# A minibinder against the ribonuclease VapC

A proline sits in a loop at our site on the bacterial ribonuclease VapC, offering a small nonpolar ring for a binder to rest against. We followed a 94-residue minibinder at that site as a script mutated it. Every structure and every effect on binding was a computer prediction, and nothing was measured.

The target: MRLYLDSSALVKLVSNEAQSPALRSYLESYPSDTHFTSALTRTELIRAAKRHGSVGAVARARRVLTRLDLVALTTRLLDIAAVLPPAELRSLDAIHLAAAQTAPDLRALITYDARMAYAASQAGIVVGQPV

The starting binder: QSLEAIRRLFRRARRFERRFEREFGVDDDDDGETRTQLRVMADRFLIFLLLSGDLDDAIRKVREQFGSLPDSPNGRLYRRFADRFIRFFRRLVS

That proline was the target's P104, and at the outset the binder's F48, K61, E64 and Q65 gathered around it. The binder's first helix laid L3, I6 and F10 against the target's D79 and V83. Its second helix ran past the target's A123 and G124, then Q101 and T102, to I80 and R76. Each design was built on the current lead and compared with it.

## V40S+V93L

V40S+V93L, compared with the starting binder, was predicted to enhance affinity. In helix 2, V40 had packed on the target's A123 and G124, whereas serine hydrogen-bonded to the backbone of A123. A small hydroxyl plausibly suited that exposed backbone, although the binder's R44 lost its hydrogen bonds to Q101 and A123, and L51 lost its backbone bond to R76. Position 93, in helix 4, made no lasting contact either way. This design became the current lead.

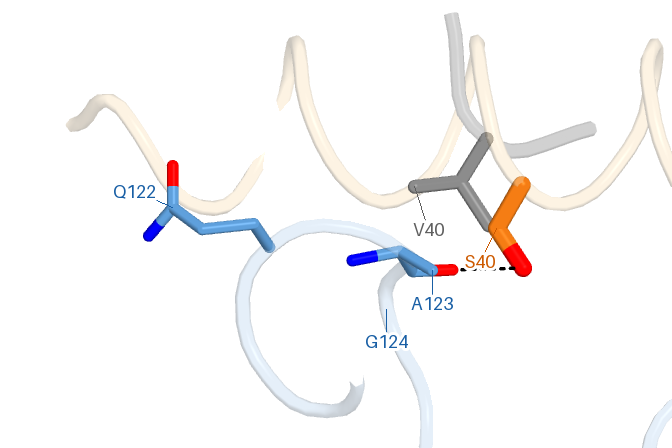
V40S beside the target's Q122, A123 and G124, with the old side chain gray, the new one orange and target residues blue. Throughout, dashed lines are the polar contacts of just the one model drawn; the description keeps to bonds found in a majority of the models.

## I47M+L51A

Engineered into the current lead, I47M+L51A loosened predicted binding drastically. Both positions lay in helix 2, where I47 had packed on the target's I80 and Q101, and L51 on I80 and T102. The mutant could not be placed with confidence. Perhaps a flexible methionine and a tiny alanine covered I80 poorly, but we could not separate their effects.

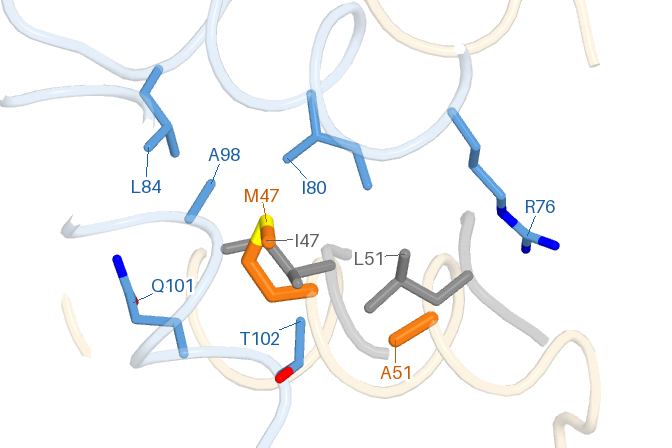
I47M+L51A near the target's R76, I80, L84, A98, Q101 and T102.

## Q1N+F10L

The predicted outcome of Q1N+F10L was a large loss of binding. The binder's terminal Q1 had only grazed the target's R76, while F10 had rested on V83. No reliable complex emerged. Losing the broad aromatic ring seemed the likelier cause, since F10 had the firmer contact.

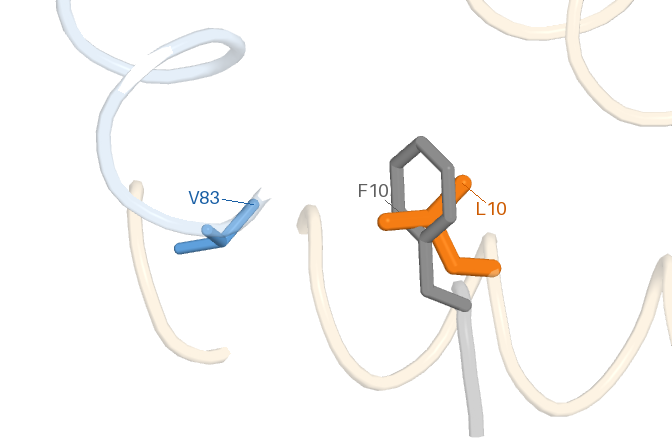
F10L beside the target's V83.

## F10D+R44Y

Once F10D+R44Y was introduced, the modelled interaction weakened sharply, leaving the binder's position uncertain. Aspartate replaced the ring on the target's V83 with a charge, generally a poor partner for a hydrocarbon side chain. The binder's R44 had brushed Q101, L106, G124 and I125, and a stiffer tyrosine may have fitted badly there too.

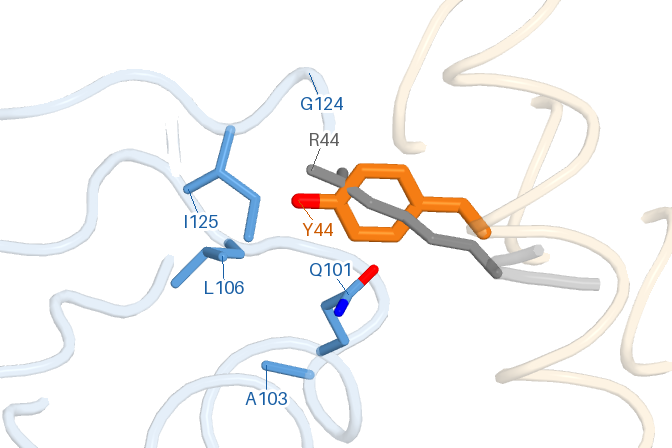
R44Y, overlaid on the lead's pose, near the target's Q101, A103, L106, G124 and I125.

## I6S+F48L

With I6S+F48L, affinity was expected to decrease steeply. The binder's I6 had packed on the target's V83, and F48 on A103 and P104. We had no trustworthy new contacts to inspect. Still, serine offered little nonpolar surface, and leucine lacked the aromatic face that pairs well with proline, so either could have contributed.

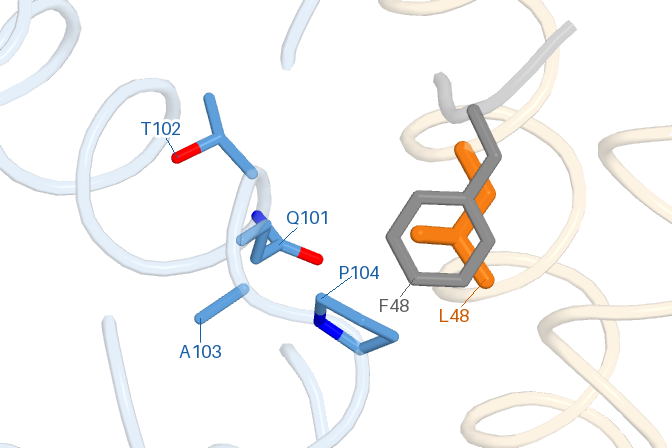
F48L, overlaid on the lead's pose, near the target's Q101, T102, A103 and P104.

## L50T+K61P

L50T+K61P, set against the current lead, was predicted to reduce affinity, and the placement of the binder became doubtful. L50 had packed on the target's I80 and hydrogen-bonded to R76 through its backbone, while K61 had leaned on P104. Threonine may have been too short and polar for I80, and a proline at position 61 risked distorting helix 3.

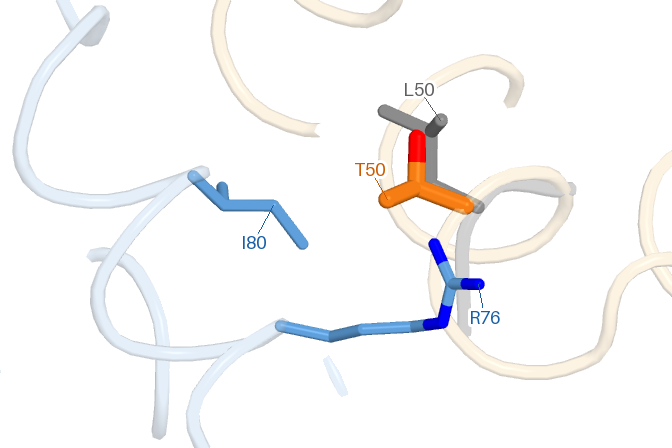
L50T beside the target's R76 and I80.

## I6V+Q37E

Built into the current lead, I6V+Q37E greatly loosened computed binding. The binder's I6 had lain against the target's V83, and Q37 had just reached G124. No dependable pose explained so large a response to such modest changes. Valine might have fallen short of V83, or glutamate might have put an unwelcome charge near backbone carbonyls.

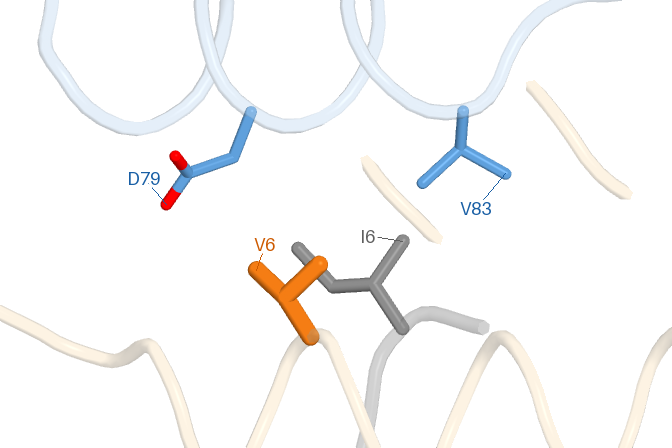
I6V, overlaid on the lead's pose, near the target's D79 and V83.

## E64I+F85L

The outcome of E64I+F85L was a predicted gain in binding. In the current lead, E64 of helix 3 had no persistent contact, but isoleucine packed on the target's P104. It also removed a negative charge that had sat near the target's D105 in the starting design. Both changes made chemical sense, though F85L, out of contact in helix 4, could have helped indirectly. Both mutations were carried forward.

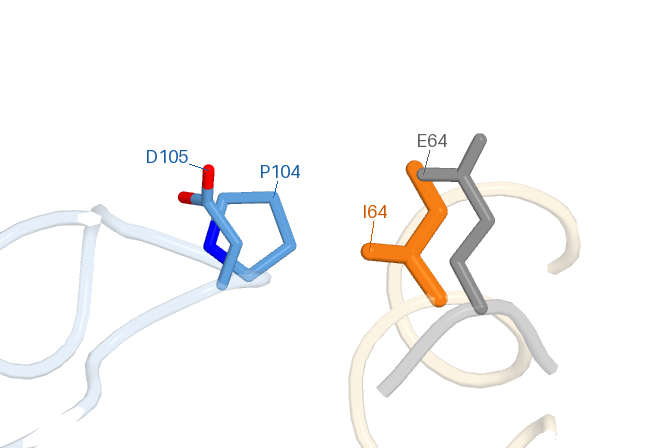
E64I beside the target's P104 and D105.

## Q1R+F10L

Once Q1R+F10L went in, the predicted interaction weakened. The binder's Q1 had skimmed the target's R76 and D79, and arginine held no regular contact. Where F10 had packed on V83, leucine merely grazed V83 and P85, and the binder's L51 also lost its packing on L77. F10L had now featured in two predicted losses, which suggested that the ring mattered, though it was never tested alone.

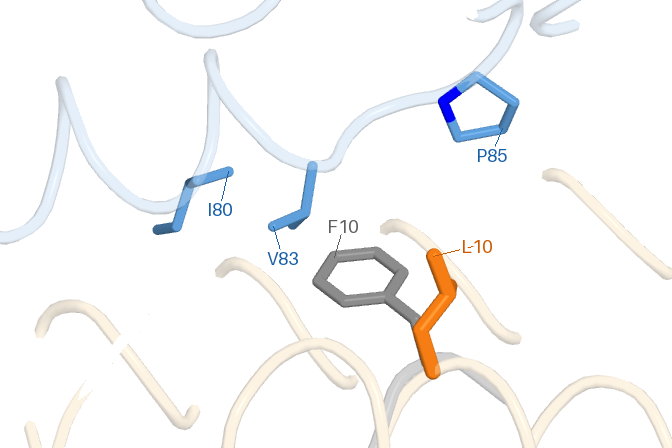
F10L near the target's I80, V83 and P85.

## R7A+T36N

Given R7A+T36N, affinity was expected to fall. Alanine at binder position 7 still packed on the target's V83, as arginine had, but neighbouring I6 lost its contact with D79. In helix 2, T36 had lightly touched the stretch from S121 to G124, while asparagine brushed only Q122. Thinner contact in both places may have added up.

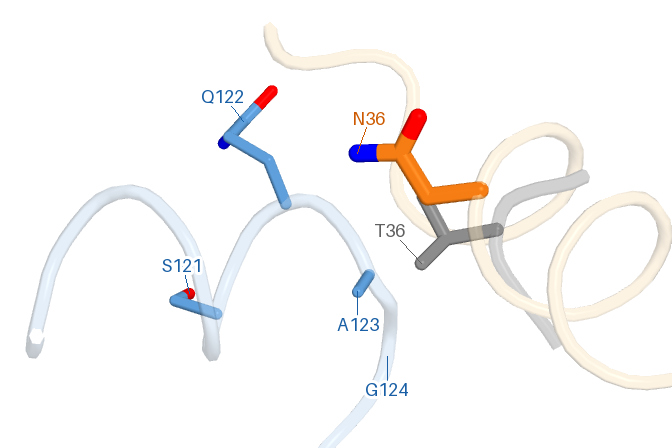
T36N near the target's S121, Q122, A123 and G124.

## L3I+Q37R

L3I+Q37R was predicted to preserve the affinity of the current lead. The binder's L3 had packed on the target's D79 and V83, and isoleucine kept only D79. Arginine at position 37 gave up the glutamine's faint touch on G124. Those contacts appeared dispensable, but with nothing gained, the lead stayed as it was.

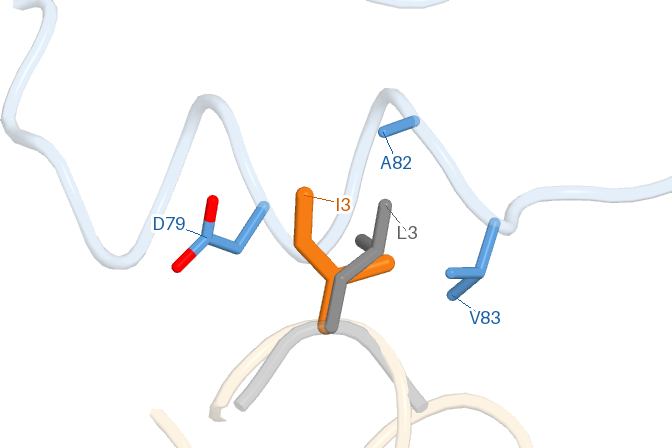
L3I near the target's D79, A82 and V83.

## L3I+L50Q

Engineered into the current lead, L3I+L50Q severely loosened modelled binding, and no convincing arrangement remained. Since L3I had just been tolerated, suspicion fell on the binder's L50, which had covered the target's I80 and bonded through its backbone to R76. Glutamine, like threonine before it, presumably brought a polar group where I80 favored hydrocarbon.

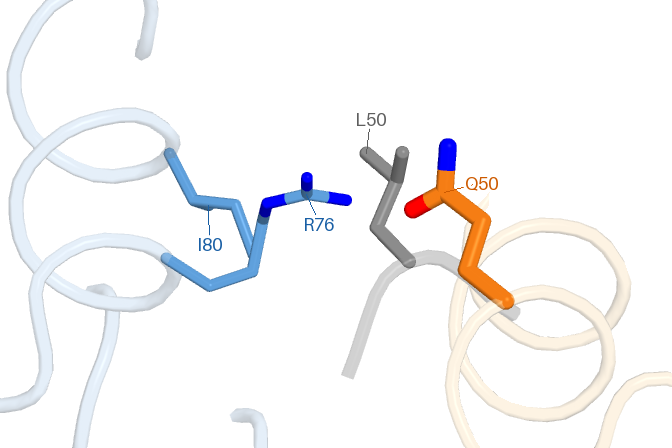
L50Q, overlaid on the lead's pose, beside the target's R76 and I80.

## R7E+S40V

The computed outcome of R7E+S40V was a loss of binding. Restoring the binder's valine traded the serine's hydrogen bond to the target's A123 backbone for packing on A123 and G124, and R44 regained its own bond to A123. That mirrored our first design and supported serine here. However, E7, though still packed on V83, reversed a charge on a helix facing the acidic D79 and could have shared the blame.

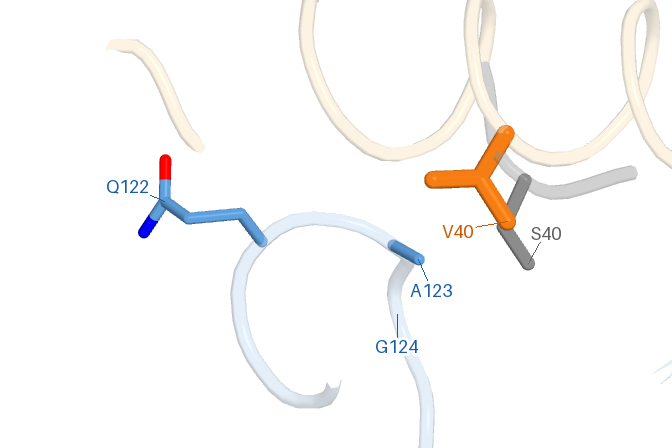
S40V beside the target's Q122, A123 and G124.

## I47N+F48M

Once I47N+F48M was introduced, the predicted interaction weakened dramatically. The binder's I47 had packed on the target's I80 and Q101, and F48 on T102, A103 and P104. Where the mutant would sit was unclear. A polar asparagine facing I80 and the missing ring beside P104 were both plausible causes.

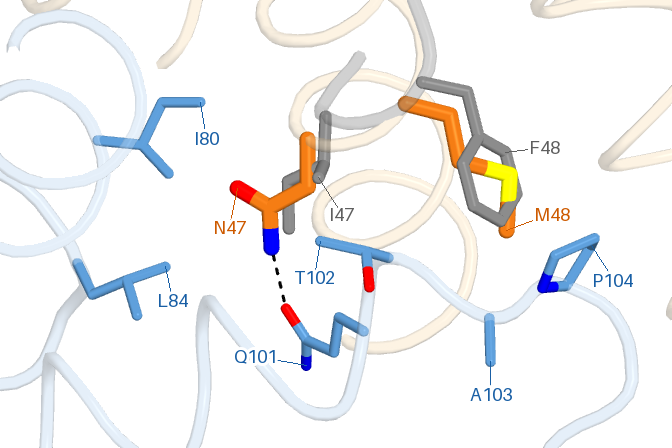
I47N+F48M near the target's I80, L84, Q101, T102, A103 and P104.

## L46V+L51V

With L46V+L51V, affinity was expected to increase. The binder's L51 had packed on the target's L77, I80 and T102, yet valine only grazed R76, I80 and T102. Position 46, also in helix 2, had no sustained contact before or after. The contacts did not explain the gain, although smaller side chains may have let the helix settle better. This design took over as the current lead.

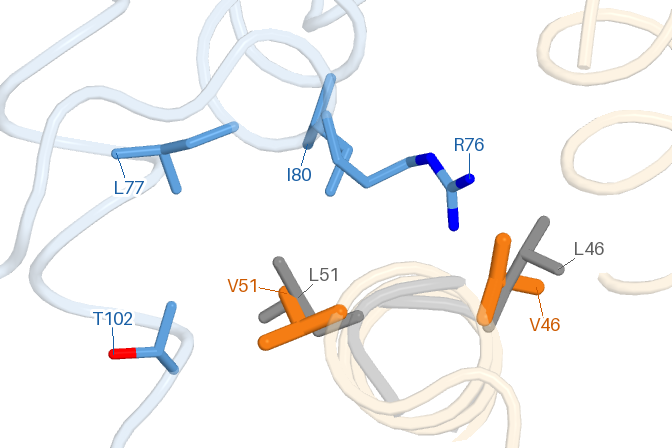
L46V+L51V, with the target's R76, L77, I80 and T102.

## R14E+F48Y

R14E+F48Y, compared with the current lead, was predicted to leave affinity much the same. Binder position 14, in helix 1, stayed clear of the target. Tyrosine at 48 lost the phenylalanine's packing on T102 but kept P104. Unlike leucine and methionine, it retained an aromatic ring, which may be why it was tolerated. Neither mutation was kept.

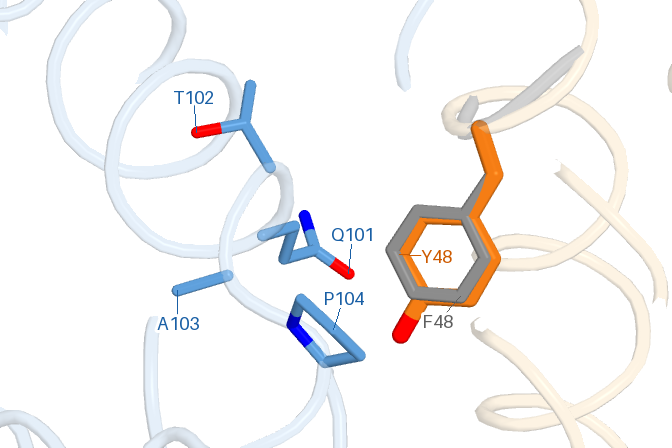
F48Y near the target's Q101, T102, A103 and P104.

## I6L+I64M

Placed in the current lead, I6L+I64M preserved predicted binding. Leucine at binder position 6 kept the target's D79 but lost V83, and methionine at 64 kept P104 but lost D105. Meanwhile the binder's R39 gained a hydrogen bond to the Q122 backbone, and I47 gained packing on L84. These shifts may have balanced out, and the lead was unchanged.

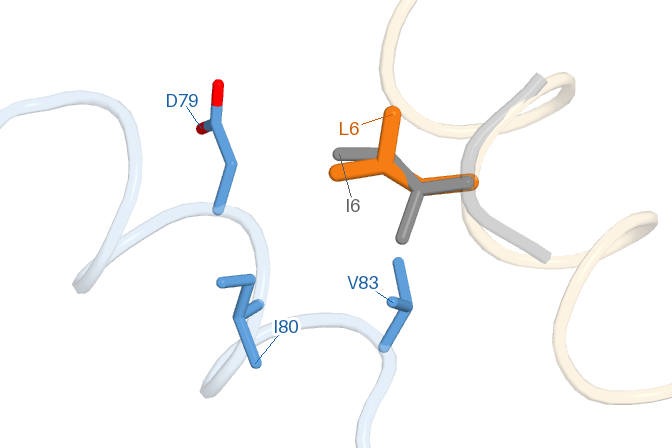
I6L near the target's D79, I80 and V83.

## What this target wanted

The best design overall carried V40S+L46V+L51V+E64I+F85L+V93L. It was predicted to bind far better than the start, with a confidently modelled interface.

Its sequence: QSLEAIRRLFRRARRFERRFEREFGVDDDDDGETRTQLRSMADRFVIFLLVSGDLDDAIRKVRIQFGSLPDSPNGRLYRRFADRLIRFFRRLLS

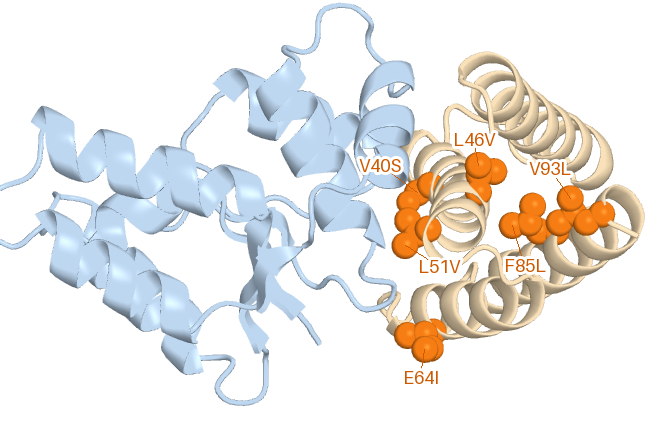
The final complex, with the target pale blue, the binder pale orange and side chains that differ from the start as orange spheres.

Because the mutations came in pairs, each lesson remained an inference. The predictions favored nonpolar cover for the target's I80 and V83. On helix 2, that meant the binder's I47 and L50 against I80, with L50 also bonding through its backbone to R76, and room for a smaller valine at 51. On helix 1, it meant F10 on V83, supported by L3, R7 and an isoleucine or leucine at 6.

Around the target's P104, the predictions favored an aromatic ring at binder position 48 and a nonpolar side chain such as isoleucine or methionine at 64, alongside K61 and Q65. At the exposed target backbone they favored a small hydrogen-bonding residue, the binder's S40 on A123. Nearby, R44 packed on Q101, and Q37 bonded to the G124 backbone in the best design, though it had earlier seemed replaceable by arginine.

The predictions argued against polar or charged side chains at binder positions 6, 10, 47 and 50, against giving up the rings at 10 and 48, and, more tentatively, against a proline in helix 3 or an acid near the target's D79 or D105.